User: The target is PTS sugar transporter subunit IIA from Desulfomicrobiaceae.

Target sequence: MQFSEFLHPSHVLPELSARTKTEVLAELVRPVIPLFPSVSPEAVVQILLERERLGSTAIGDGIAIPHGNVDGLDHIAVVVGRSTQGVEFDSVDHKPVHIITLVLAPAGGAGMHLKVLASLARLLRDVNFRQSFLSAPPSQLFELMTSYPLA

Starting minibinder: DELSEEDEEEAEELKEEILELLDEAEDVFERSLSSGPNSLSEEDEEKFENFADKFAELLDELEKVAPKEEFKEIDRLVDSFLMPYFAYLIARQ

Modelled complex:
Amino acid sequence: MQFSEFLHPSHVLPELSARTKTEVLAELVRPVIPLFPSVSPEAVVQILLERERLGSTAIGDGIAIPHGNVDGLDHIAVVVGRSTQGVEFDSVDHKPVHIITLVLAPAGGAGMHLKVLASLARLLRDVNFRQSFLSAPPSQLFELMTSYPLA
Amino acid sequence: DELSEEDEEEAEELKEEILELLDEAEDVFERSLSSGPNSLSEEDEEKFENFADKFAELLDELEKVAPKEEFKEIDRLVDSFLMPYFAYLIARQ
Repeated sequence: MQFSEFLHPSHVLPELSARTKTEVLAELVRPVIPLFPSVSPEAVVQILLERERLGSTAIGDGIAIPHGNVDGLDHIAVVVGRSTQGVEFDSVDHKPVHIITLVLAPAGGAGMHLKVLASLARLLRDVNFRQSFLSAPPSQLFELMTSYPLA
Repeated sequence: DELSEEDEEEAEELKEEILELLDEAEDVFERSLSSGPNSLSEEDEEKFENFADKFAELLDELEKVAPKEEFKEIDRLVDSFLMPYFAYLIARQ
């Protein structure tokens, strides 16, 4: 899968503590900061919020795919979070989100950025995957994301 | 100048192609909403499943030849379509 090339085990957050959109975006950005020390976490959150104002990236059924372009990155970064309690993310179906996948991309390579987003959407639309991901122990989440067989 | 006259012509053709693909994607999307799931023709379902890949190819080509600000405007238009498109893919389960 295209996104799996950019997902590290330390970028899987098995239980998000945030309850709101701004809080969860800040929480999801944290694992990326050590990989890109020139990136301000506050600036990244603002870029993501600016994108969210154009239309929520909560696509329904408890899923959100927040994303943005960040100057200073030299490769795509993917972060995956699970929230058992749910996060208020302004979803069109007015339900909380439970699986949130952040994609941060450099300014160039728009096609790869789109392919990464599409590959996440293809995985996340699979109901059996979502059920497995939401019920799995924290230690299994990375392998589920990177090794799930899609028909 | 970093853009040639050939690059300007190619960029205009690619922008037109992306805008036409957006119009086509919106038409298929509207047909699927008005008719419900599994009512699309086989041809329309194939188009619908491939829009993201087609956009990705065109955006990669446009990025090579378009001025940065013009590219950002088109990229924003495609991105604004993608979330409703992905939402519909989820709902087709």

All structures and binding outcomes here are predicted rather than measured.

Does Asp79Ser in the binder improve binding?

Advisor: No, it is predicted to be a large regression. Asp79, on helix 3, forms a salt bridge with target Arg51 and a hydrogen bond with target His67. Serine is shorter and uncharged, so it probably cannot replace them, though this candidate cannot be placed reliably on the target. The starting design remains the current lead.

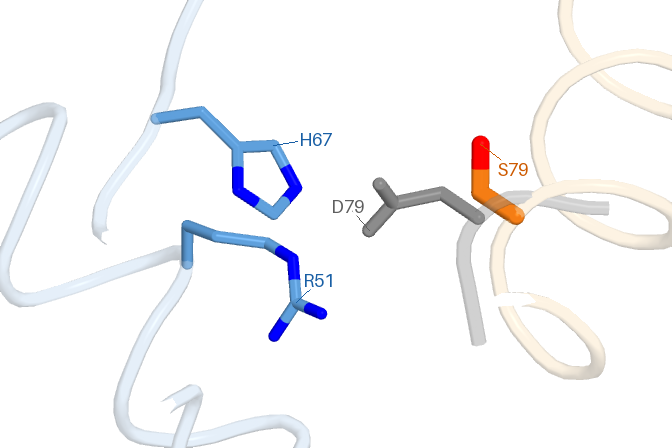
Asp79Ser beside target Arg51 and His67, with the old side chain gray, the new one orange and target residues blue. Here and below, any dashes link polar atoms that lie close in one sampled model; the description keeps to bonds found in a majority of the models.

User: Ala56Thr would impair recognition of the target. True?

Advisor: True, predicted recognition suffers greatly. Ala56, on helix 2, sits against target Gly111, Leu114 and Lys115. Threonine adds a hydrogen bond to the Gly111 backbone but loses Leu114, suggesting that a branched side chain fits poorly here. Alanine stays.

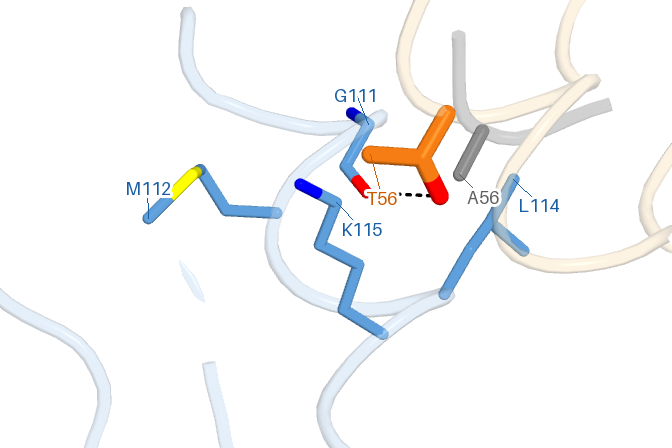
Ala56Thr with target Gly111, Met112, Leu114 and Lys115.

User: Would Leu89Pro bind less well than the current lead?

Advisor: Yes, it is expected to bind far less well. Leu89, on helix 3, rests against target Arg125, which proline hardly reaches. Binder Glu49 also loses its salt bridge to that arginine. Proline lacks a backbone amide hydrogen and may distort the helix. The substitution is dropped.

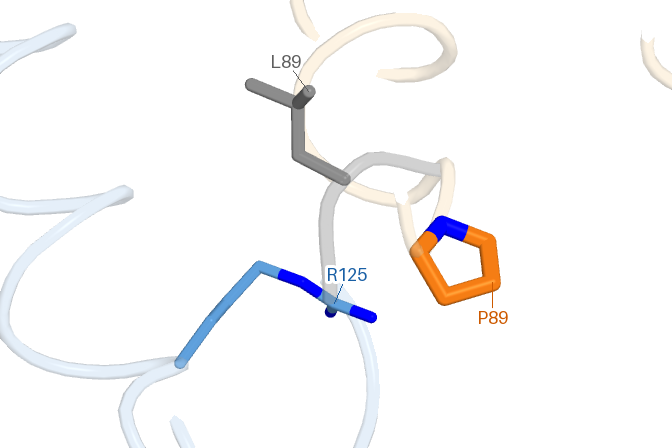
Leu89Pro with target Arg125.

User: How does Ile90Ala compare with the current lead in affinity?

Advisor: Its predicted affinity falls short. Ile90, on helix 3, lies against target Ile59, Asp61 and Arg125, while alanine only grazes them. This patch seems to need more nonpolar bulk, and isoleucine stays.

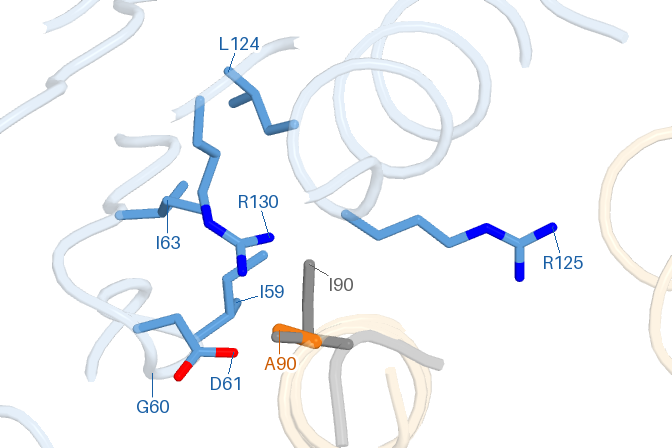
Ile90Ala with target residues including Ile59, Asp61 and Arg125.

User: Would Arg76Lys strengthen the binder's grip?

Advisor: No, modelled binding stays roughly where it is. Neither positively charged side chain holds a steady target contact from this helix 3 position. Binder Asp75 and Tyr85 pick up target Asn69 and Ala118, respectively, while binder Glu49 loses its salt bridge. The current lead is unchanged.

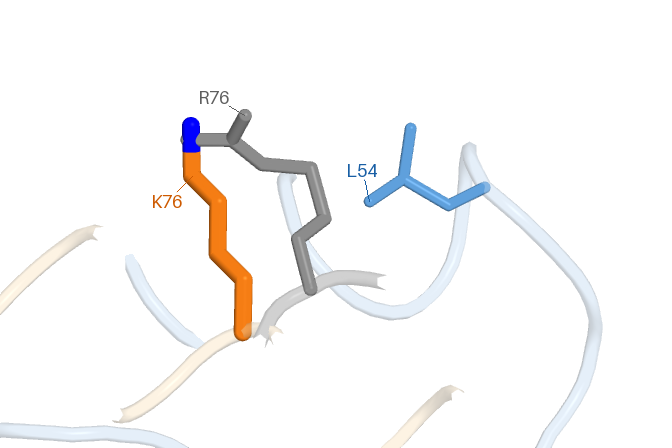
Arg76Lys with target Leu54.

User: Is Glu63Tyr an improvement?

Advisor: No, the prediction is a large regression. Glu63, on helix 2, hydrogen bonds to the backbone of target Gly109 and Ala110. Tyrosine lies against target Ala107, Gly108 and Ala110 without those bonds. A carboxylate probably suits the exposed amides at the start of this target helix better than a ring does, and glutamate stays.

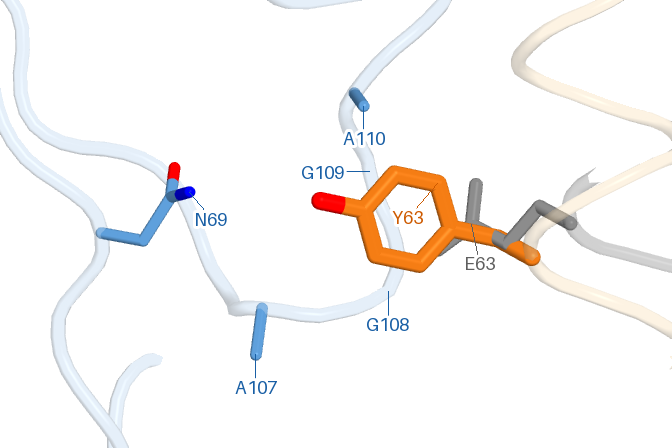
Glu63Tyr with target Asn69 and Ala107 through Ala110.

User: Ala52Thr would impair recognition. True?

Advisor: Not true; recognition is predicted to improve. Ala52, on helix 2, only brushes target Leu114 and Ala118, whereas threonine settles against Leu114, plausibly filling a gap. Elsewhere, binder Glu63 shifts a hydrogen bond from target Gly109 to Gly108, binder Glu49 loses its salt bridge, and binder Phe86 loses target Ile59. This candidate becomes the current lead.

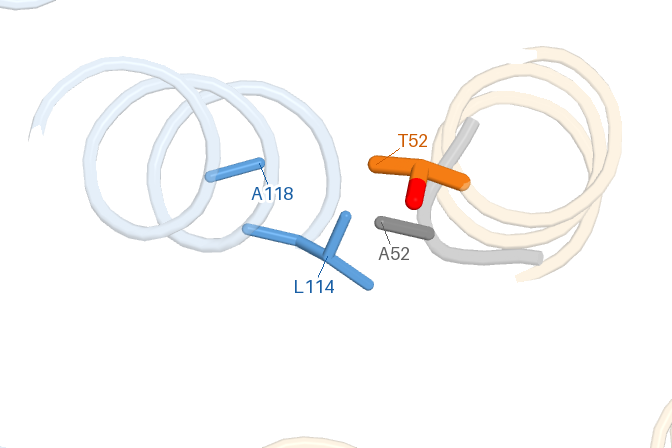
Ala52Thr with target Leu114 and Ala118.

User: Would Asp60Thr bind less well than the current lead?

Advisor: No, it is expected to bind about as well. Asp60, on helix 2, hydrogen bonds to the backbone of target Gly111, which threonine scarcely meets. Binder Thr52 also loses target Leu114, so neither contact appears essential. The substitution is not carried forward.

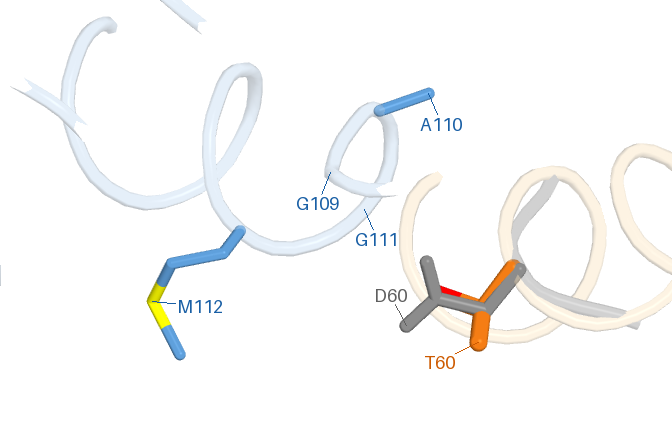
Asp60Thr with target Gly109 through Met112.

User: How does Ala56Asp compare in affinity?

Advisor: It falls far short of the current lead in the prediction. Aspartate keeps alanine's contacts with target Gly111 and Lys115, adding Leu114 and a hydrogen bond to the Lys115 backbone. Salt bridges form elsewhere, but binder Asp60 and Glu63 lose their hydrogen bonds to the target backbone. As with threonine, extra bulk may disturb how helix 2 sits. Alanine stays.

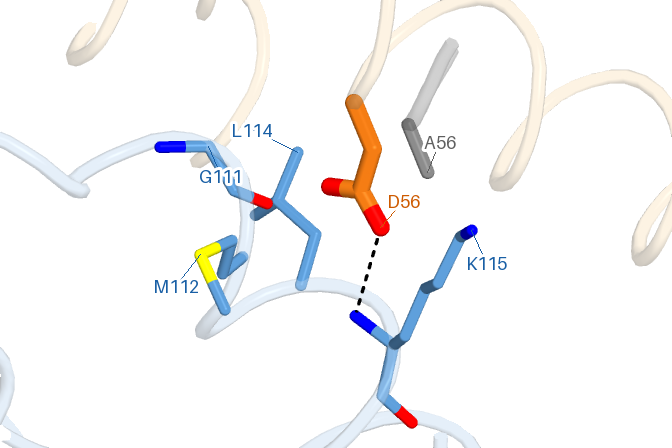
Ala56Asp with target Gly111, Met112, Leu114 and Lys115.

User: Would Phe86Leu strengthen the grip?

Advisor: No, it weakens the predicted grip. Phe86, on helix 3, covers target Leu117, Ala118 and Ala121, while leucine reaches only Ala121. The broad ring seems to suit this nonpolar surface better and is retained.

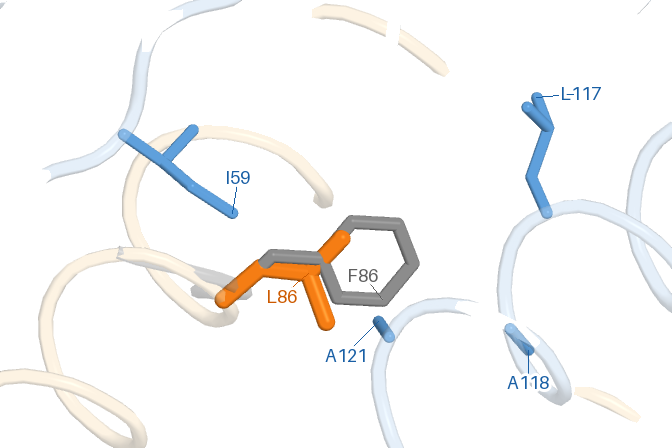
Phe86Leu with target Ile59, Leu117, Ala118 and Ala121.

User: With Thr52 in the binder, does Arg76Lys improve binding?

Advisor: No, computed binding is neither better nor worse. Arginine now touches target Leu54, and lysine does the same, so the current lead stands.

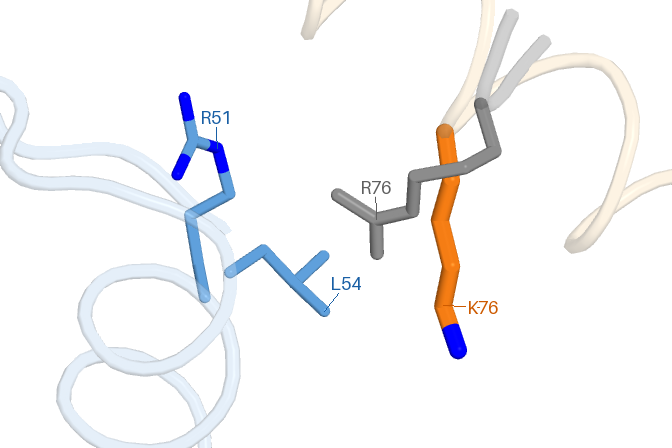
Arg76Lys with target Arg51 and Leu54.

User: Leu89Ala would impair recognition. True?

Advisor: Not true; predicted recognition improves. Alanine keeps leucine's contact with target Arg125. Binder Glu49 gains a salt bridge to target Arg122, binder Phe86 regains target Ile59, and binder Ile90 adds target Gly60. A small residue that, unlike proline, favors a helix may let its neighbors settle closer. This candidate becomes the current lead.

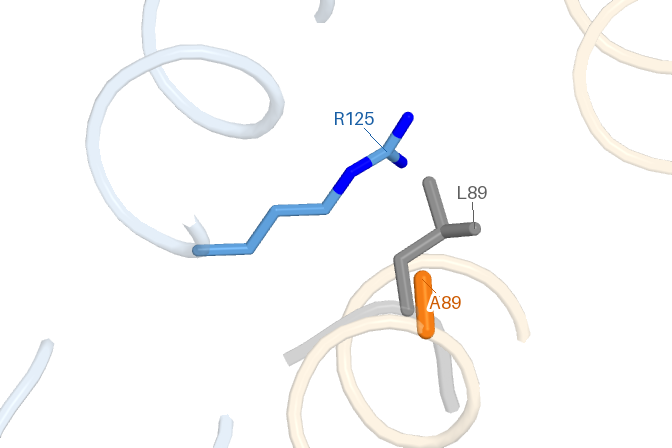
Leu89Ala with target Arg125.

User: Would Glu8Lys bind less well?

Advisor: No, about as well, according to the prediction. Neither residue at this helix 1 position steadily touches the target, which probably explains why reversing the charge matters little. The substitution is not kept.

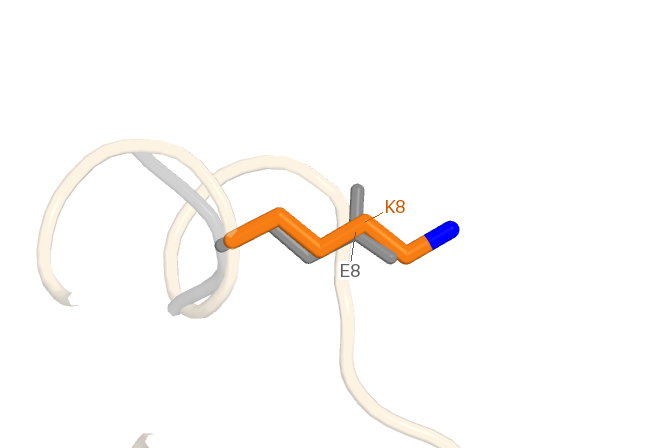
Glu8Lys, with no target residue near enough to draw.

User: How does Arg76Lys compare now that the binder also carries Ala89?

Advisor: It closely matches the current lead in predicted affinity. Here arginine has no lasting target contact, and lysine reaches target Leu54 without evident benefit. Arginine stays.

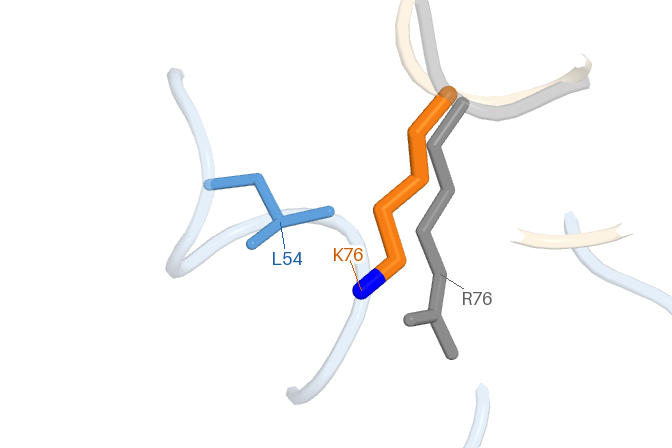
Arg76Lys with target Leu54.

User: Would Phe71Leu strengthen the grip?

Advisor: No, the modelled grip is far weaker. Phe71, on helix 3, rests on target Ala110, and leucine loses that contact. Binder Glu63 also loses its hydrogen bond to target Gly108, and binder Glu45 its salt bridge to target Arg125. The ring may brace this end of the interface, and it stays.

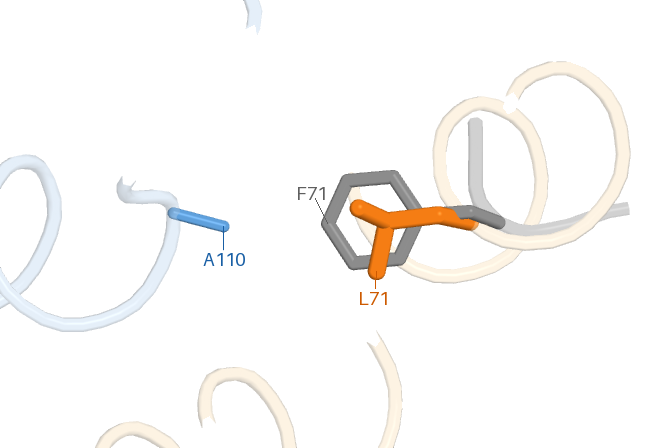
Phe71Leu with target Ala110.

User: Is Ile18Val an improvement?

Advisor: No, predicted binding is essentially unchanged. Neither side chain engages the target from helix 1, and the binder apparently tolerates one less carbon there. The current lead stands.

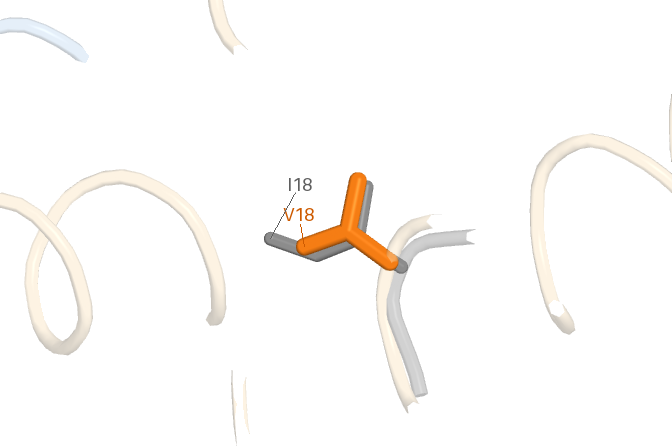
Ile18Val, with no target residue near enough to draw.

User: Leu59Glu would impair recognition. True?

Advisor: True, and severely so in the prediction. Leu59, on helix 2, only skims target Ala110 and Leu114, and the glutamate candidate has no dependable bound arrangement, so contacts do not explain the result. A charge in nonpolar surroundings might disrupt the binder's own packing. Leucine stays.

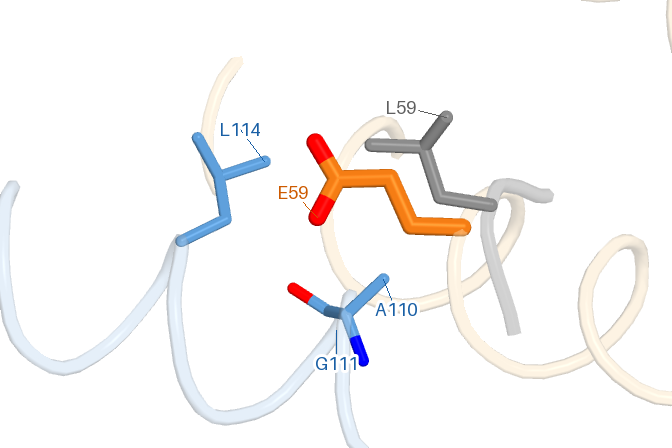
Leu59Glu overlaid on the current lead's pose, with target Ala110, Gly111 and Leu114.

User: Which design is best overall?

Advisor: The one carrying Ala52Thr and Leu89Ala. It is predicted to bind better than the starting design, with a confidently modelled interface.

Final sequence: DELSEEDEEEAEELKEEILELLDEAEDVFERSLSSGPNSLSEEDEEKFENFTDKFAELLDELEKVAPKEEFKEIDRLVDSFLMPYFAYAIARQ

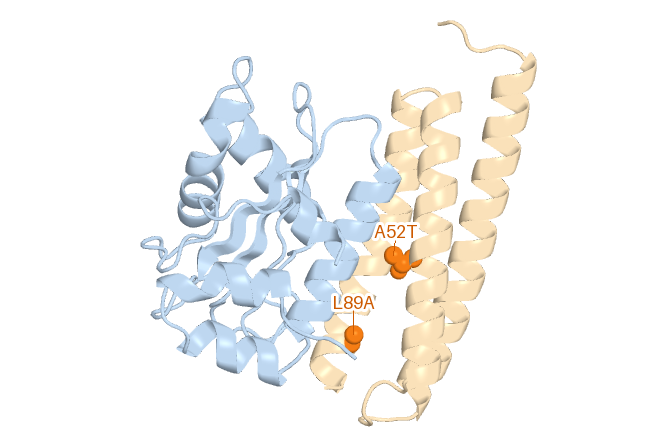
The final complex, with the target pale blue, the binder pale orange and the Ala52Thr and Leu89Ala side chains as orange spheres.

User: What does this target want from a binder?

Advisor: The predictions favor an interface carried by binder helices 2 and 3. On helix 3, they favor aromatic rings at 71 and 86, facing target Ala110 and the patch around target Leu117, respectively. They also favor aspartate at 79 for target Arg51 and His67, a bulky nonpolar residue at 90 near target Ile59, and a small helix former at 89 beside target Arg125.

On helix 2, they favor threonine at 52 near target Leu114, alanine at 56 against target Gly111 and Lys115, leucine at 59, and glutamate at 63 to hydrogen bond with the target backbone. The substitutions tried at binder positions 8, 18, 60 and 76 make little predicted difference.

In the binder, the predictions argue against enlarging 56, adding a negative charge at 59, removing the carboxylates at 63 or 79, shrinking 71, 86 or 90, and placing proline at 89.